User: The target is a YCII-related domain-containing protein from a marine sediment metagenome.
Target: MPKFKYYIVYGNGKGWETFEEFNEAFKKFGEVLKKYNMELVLYGSPFGTQEDLVYVMKGNIEDYTSIFGNQDYEDANPIVSGQLTHMVMKP
Starting minibinder: SEILKALVKIMNEVEDAITDPDMSPEDILKELKEALDELRKAKKEVEEALEENDEDSKKLKGILDLIKSMLQAVENLAKFYQRKINQ

Predicted starting complex, target first:
Amino acid sequence: MPKFKYYIVYGNGKGWETFEEFNEAFKKFGEVLKKYNMELVLYGSPFGTQEDLVYVMKGNIEDYTSIFGNQDYEDANPIVSGQLTHMVMKP
Amino acid sequence: SEILKALVKIMNEVEDAITDPDMSPEDILKELKEALDELRKAKKEVEEALEENDEDSKKLKGILDLIKSMLQAVENLAKFYQRKINQ
């Protein structure tokens, strides 16, 4: 049964000086997403786009929608500008 | 929030329509167009709230981004079913 399941998010981050700081920011973000039954599947820096961050979240549409407007999500989201999300349906 | 609940309802109806074995592509497209209209109304409401000195601008911008992603997804579905009907 096709359902929205993955959310591919592009955007621009605040900039991190080290890979350790970058990974720690996404570790914290993943912990926040778990509170909403969402999973951080991958993250990184895409090459060949204007956006410097990409990450993928996994979850149903109800849980995905529920993260929006919550302060802990907004504070932990590594993207600070130019956010673009592609919702992916898995048959 | 009331707008988030409405968005969930719209998207559940989209998922239900495309998975219903008894719905024709024409019926599915009709449901998708209704969902697009509802999403556009929600987008306008959020945009108006942002312009009215709303102190929750970060929250509203996040909800606006969400609605834009939902519009893109449903528009792509509608294009798929329209092409299926035209064949």
All structures and binding effects here are predictions, not measurements.

Assume L4->I, L7->F, E15->L and K58->E are introduced into the binder. Is binding predicted to drop?

Reply: Yes, it is predicted to drop sharply, and no reliable complex emerges. In the starting design, binder E15 hydrogen-bonds to the backbone of target F4, and binder K58 forms a salt bridge with target D75. The new side chains can do neither, though no single substitution can be blamed. The starting design remains the incumbent.

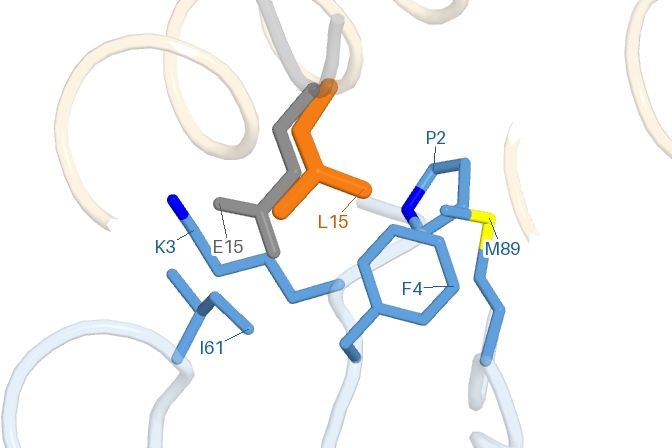
E15->L overlaid on the earlier pose near target K3 and F4, with the old side chain gray, the new one orange and target residues blue. In every panel, a dashed line is a polar contact in that particular model; the discussion ignores those that don't recur across predictions.

User: Quick question: does F80->Y make the binder bind better?

Reply: No, predicted binding stays about the same. Neither ring makes lasting contact with the target from this spot on helix 3, so the added hydroxyl seems to have no partner there. The incumbent stays.

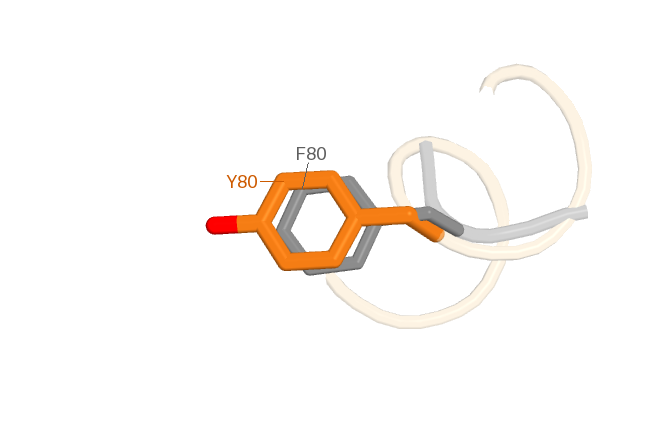
F80->Y, with no target residue near enough to draw.

User: Should I prioritize I18->M with K58->F?

Reply: No particular reason to; expected binding is essentially unchanged. Binder M18 rests against target P2 and M89, as isoleucine does. Binder F58 trades the salt bridge with target D75 for packing against Q71, while still touching E74. That bridge therefore looks dispensable, but neither substitution is kept.

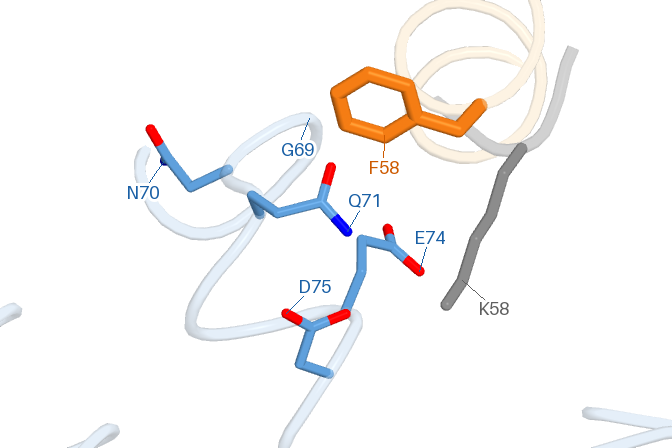
K58->F beside target Q71, E74 and D75.

User: How does E15->K alter the way the binder recognises the target?

Reply: Predicted recognition worsens greatly, with no dependable binding pose. Binder E15, on helix 1, lies against target K3 and bonds to the F4 backbone. Lysine cannot accept that hydrogen bond and brings positive charge toward K3, either of which may contribute. The incumbent holds.

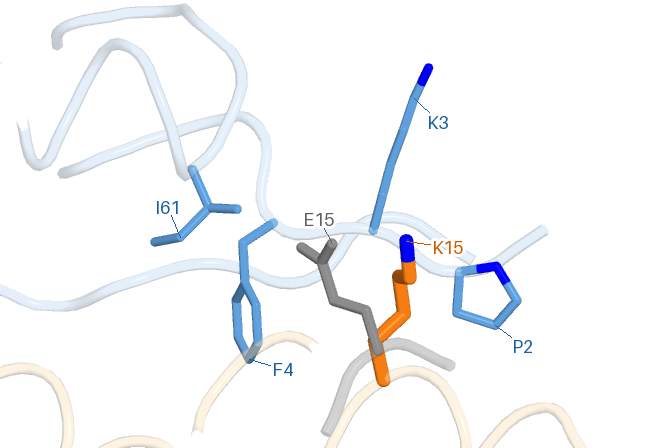
E15->K near target P2, K3 and F4.

User: Is E15->D something I'd regret ordering, binding-wise?

Reply: Probably; predicted binding gets worse. Binder D15 forms salt bridges with target K3 and K5, but the shorter acid gives up the F4 backbone bond, and binder M11 also loses contact with target F4. In this setting the new bridges apparently fail to compensate, so E15 stays.

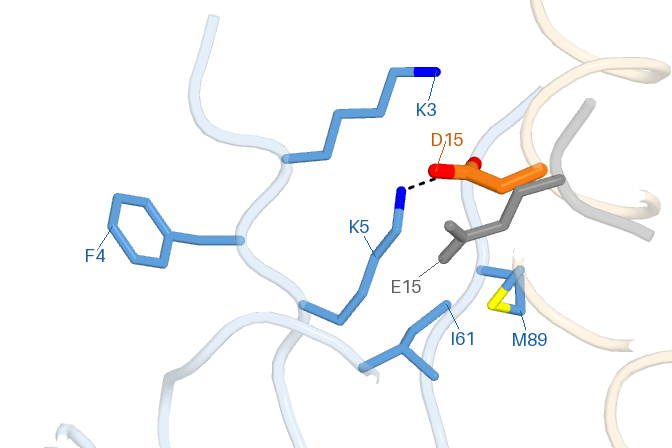
E15->D among target K3, F4, K5 and M89.

User: Assume T19->D, G62->D, S69->A and F80->Y are introduced. Is binding predicted to drop?

Reply: No, it is predicted to rise, and this candidate becomes the incumbent. Binder D62 packs against target F68, which glycine only grazes, despite the like charge of target E74 nearby. Binder A69 keeps serine's contacts with target T85 and M87, D19 still touches target M1, and Y80 stays clear.

The unchanged binder D65 now hydrogen-bonds to target Q83 and the T85 backbone. Closer seating of helix 3 against that strand may explain the gain, but no substitution can take sole credit.

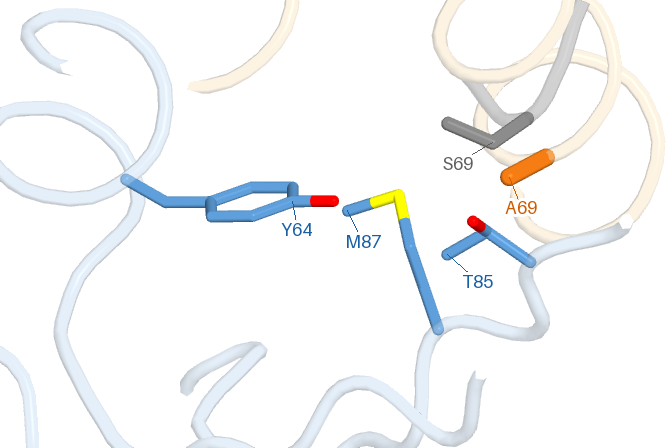
S69->A beside target Y64, T85 and M87.

User: Does the combination D19->E, K59->R, A69->K and A73->L make it bind better?

Reply: No, it is predicted to bind far worse, without a trustworthy pose. In the incumbent, binder A69 sits against target T85 and M87, and binder A73 against target F4. Larger side chains there could push helix 3 away, although the other substitutions may matter too. None is retained.

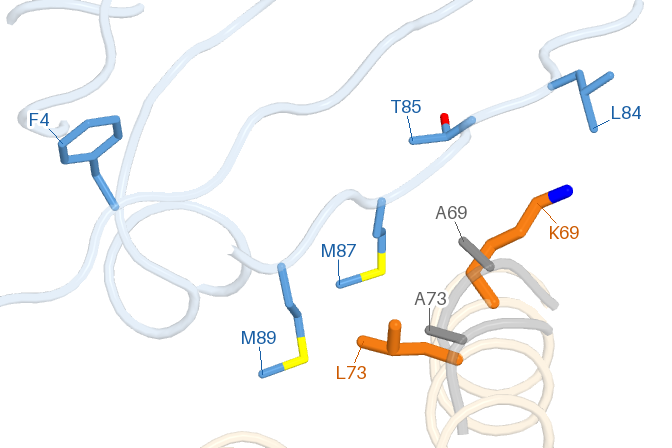
A69->K and A73->L near target F4, T85 and M87.

User: Should I prioritize a candidate with E15->P, I18->E, K58->I and L66->F?

Reply: No, deprioritize it; predicted binding falls. Binder F66 extends leucine's contacts with target Y64 and F68 to I61, T65 and M87, and binder I58 meets target E74. However, binder P15 loses the K3 salt bridge and F4 backbone bond, and E18 only brushes target M89. Proline also tends to distort helices, so damage to helix 1 may outweigh the extra packing. The incumbent stays.

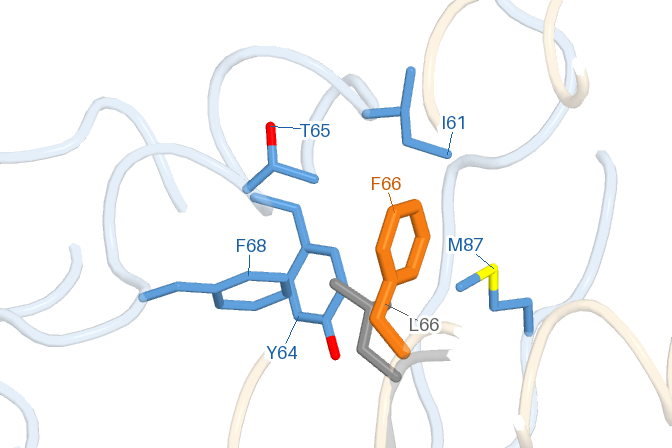
L66->F among target I61, Y64, T65, F68 and M87.

User: How do E15->W and L77->F alter recognition?

Reply: Recognition is predicted to worsen, so both are set aside. Binder W15 leans on target K5 and M89 but loses glutamate's polar bonds to K3 and F4. Binder F77 touches target M89 instead of F4, while binder I18 loses M89. Aromatic packing seems a poor exchange here, though the effects cannot be separated.

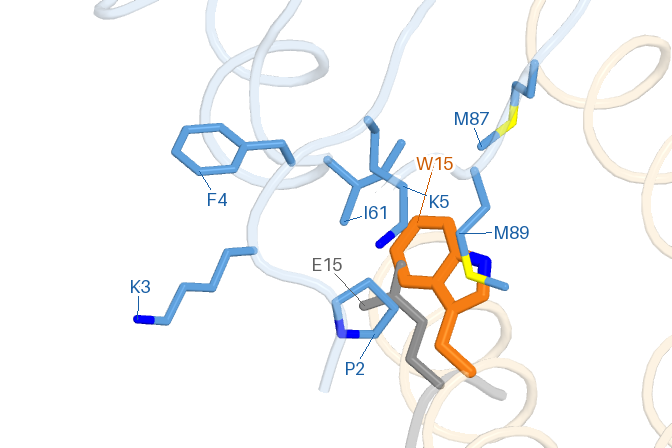
E15->W near target K3, F4, K5 and M89.

User: Would I regret ordering M11->L with E15->R?

Reply: Not really; predicted binding is about level, and the incumbent stays. Binder L11 keeps methionine's contacts with target F4 and I61 and adds M87. Binder R15 loses glutamate's bonds and scarcely reaches target P2. An acid at 15 is thus not always required. Leucine may compensate, but the contacts don't settle why this pair is tolerated when lysine at 15 is not.

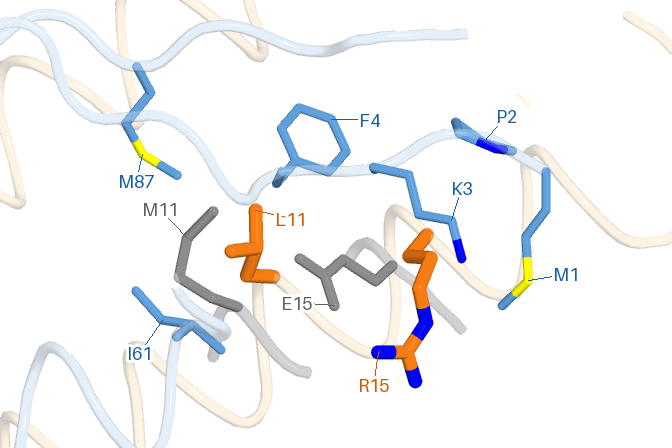
M11->L and E15->R near target P2, F4, I61 and M87.

User: Assume D65->A and A69->L are introduced. Is binding predicted to drop?

Reply: Yes, it is predicted to drop, and neither is kept. Alanine cannot make binder D65's hydrogen bonds to target Q83 and T85, and it loses steady contact altogether. Binder L69 touches the same target residues as A69, namely T85 and M87. Losing the polar anchor is a likely cause, though added bulk at 69 could contribute.

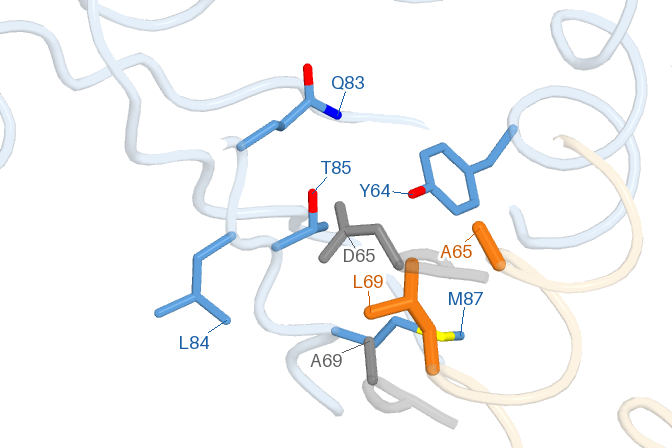
D65->A and A69->L beside target Q83, L84, T85 and M87.

User: Quick one: do V46->A and A73->V make it bind better?

Reply: Yes, predicted binding goes up, giving a new incumbent. Binder V73 packs against target M87 and M89, whereas alanine touches F4, and binder M11 gains target K5 and M89. A modestly larger hydrophobic side chain plausibly suits those methionines. Binder position 46, on helix 2, has no steady target contact either way, but an indirect effect remains possible.

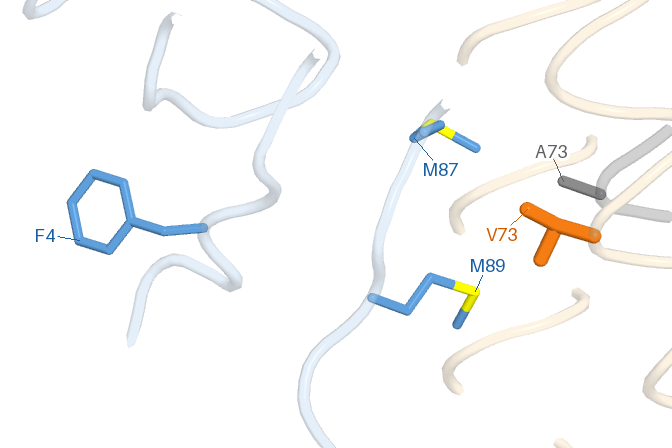
A73->V near target F4, M87 and M89.

User: Should I prioritize E15->F with A69->F?

Reply: No, deprioritize them; predicted binding falls steeply and no convincing complex forms. In the incumbent, binder E15 now forms a salt bridge with target K5, and binder A69 lies against target H86. The rings would remove that charge pairing and perhaps crowd the strand. Both are discarded.

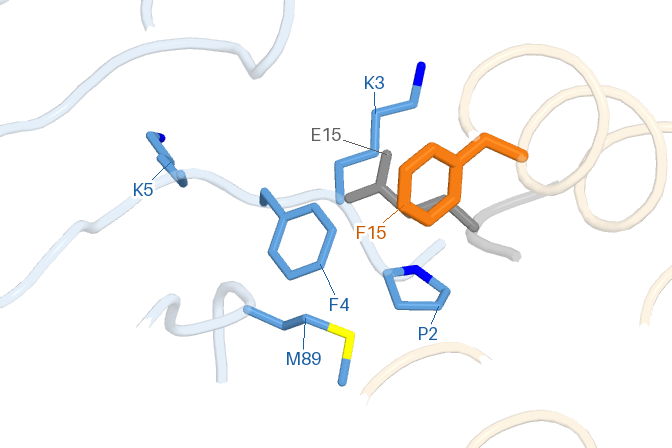
E15->F near target K3, K5 and M89.

User: How does E15->D alter recognition in the current incumbent?

Reply: Predicted recognition improves, and D15 is carried forward. Binder D15 keeps the salt bridge with target K5 and the contact with K3, while letting go of M89. Unlike in the starting design, glutamate here has no F4 backbone bond to lose. That may explain why the shorter acid now helps, although the contacts don't show the source of the gain.

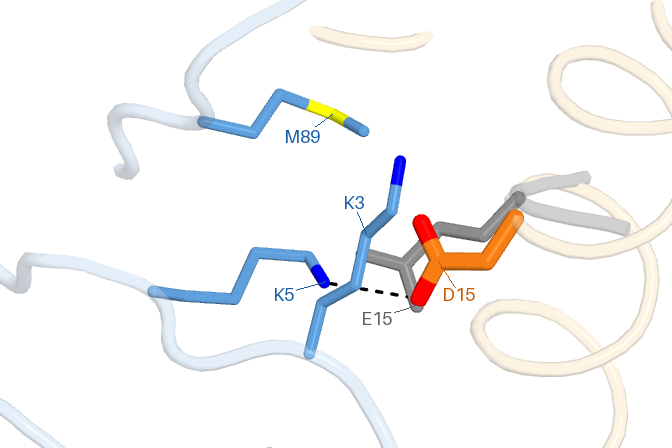
E15->D beside target K3, K5 and M89.

User: Are M23->L, E48->K, D62->A and Q72->G together something I'd regret ordering?

Reply: Probably; expected binding gets worse, so the incumbent stands. Binder A62 still touches target F68 but loses aspartate's hydrogen bond to Q83. Binder G72 loses glutamine's bond to target H86 and may loosen helix 3. Binder positions 23 and 48 make no steady target contact, so the lost bonds are the likelier explanation.

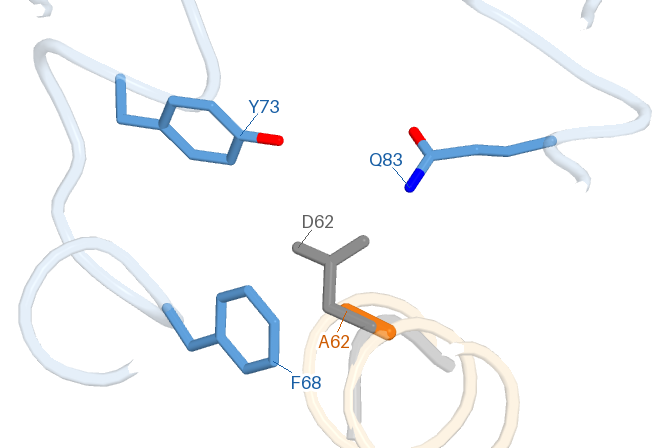
D62->A near target F68, Y73 and Q83.

User: Assume M70->S is introduced. Is binding predicted to drop?

Reply: Yes, a drop is predicted, and M70 stays. Binder M70 packs against target M87, which the short, polar serine hardly reaches. Binder M11 also loses target K5 and M89, and binder N12 loses its hydrogen bond to target E62. This suggests that methionine's hydrophobic bulk helps seat both contacting helices.

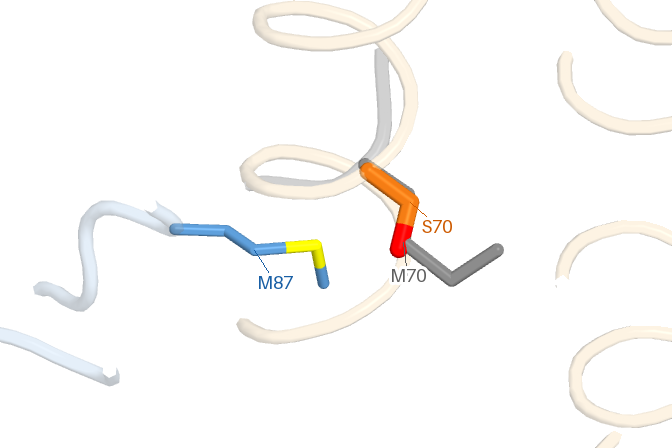
M70->S beside target M87.

User: Does combining D15->E, K58->H, D65->L and L66->Q make it bind better?

Reply: No, it is predicted to bind much worse, with no credible pose, and the incumbent stays. Leucine cannot make binder D65's hydrogen bonds to target Q83 and T85, while glutamine puts a polar group where binder L66 meets target I61, Y64 and F68. Both are plausible causes, but the substitutions at 15 and 58 may contribute.

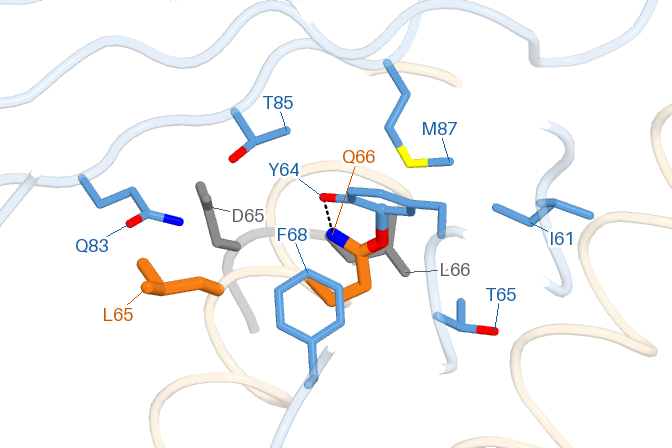
D65->L and L66->Q among target I61, Y64, F68, Q83 and T85.

User: Which design is best overall, and what does this target want from a binder?

Reply: The best carries E15->D, T19->D, V46->A, G62->D, S69->A, A73->V and F80->Y. It is predicted to bind far better than the start, with a confidently modelled interface.
Final binder: SEILKALVKIMNEVDDAIDDPDMSPEDILKELKEALDELRKAKKEAEEALEENDEDSKKLKDILDLIKAMLQVVENLAKYYQRKINQ

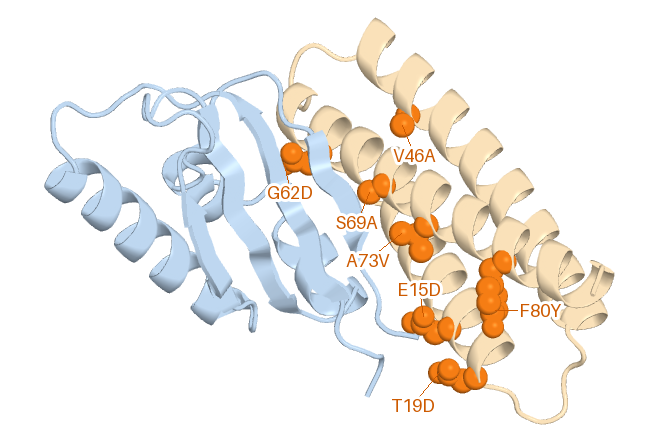
The final complex, with the target pale blue, the binder pale orange and side chains that differ from the start as orange spheres.

The predictions favor a hydrophobic centre formed by helices 1 and 3. Binder L4, V8 and L66 cover the target surface around I61, Y64, T65 and F68, while binder M11, M70, V73 and L77 cover target M87 and M89. Of these, M70 has the most direct support.

Around that centre, they favor polar partners. Binder D62, D65 and Q72 hydrogen-bond along target Q83, T85 and H86, and binder N12 bonds to target E62. Binder D15 and D19 pair with target K5 and K3 respectively, although the preferred acid at 15 depends on the surrounding design. Binder positions 58 and 80 appear more forgiving.

The predictions argue against serine at binder position 70 and lysine at 15. More tentatively, since these come only in combinations, they disfavor bulky residues at 69, a polar residue at 66, proline or aromatic rings at 15, and removing the hydrogen-bonding side chains at 62, 65 and 72.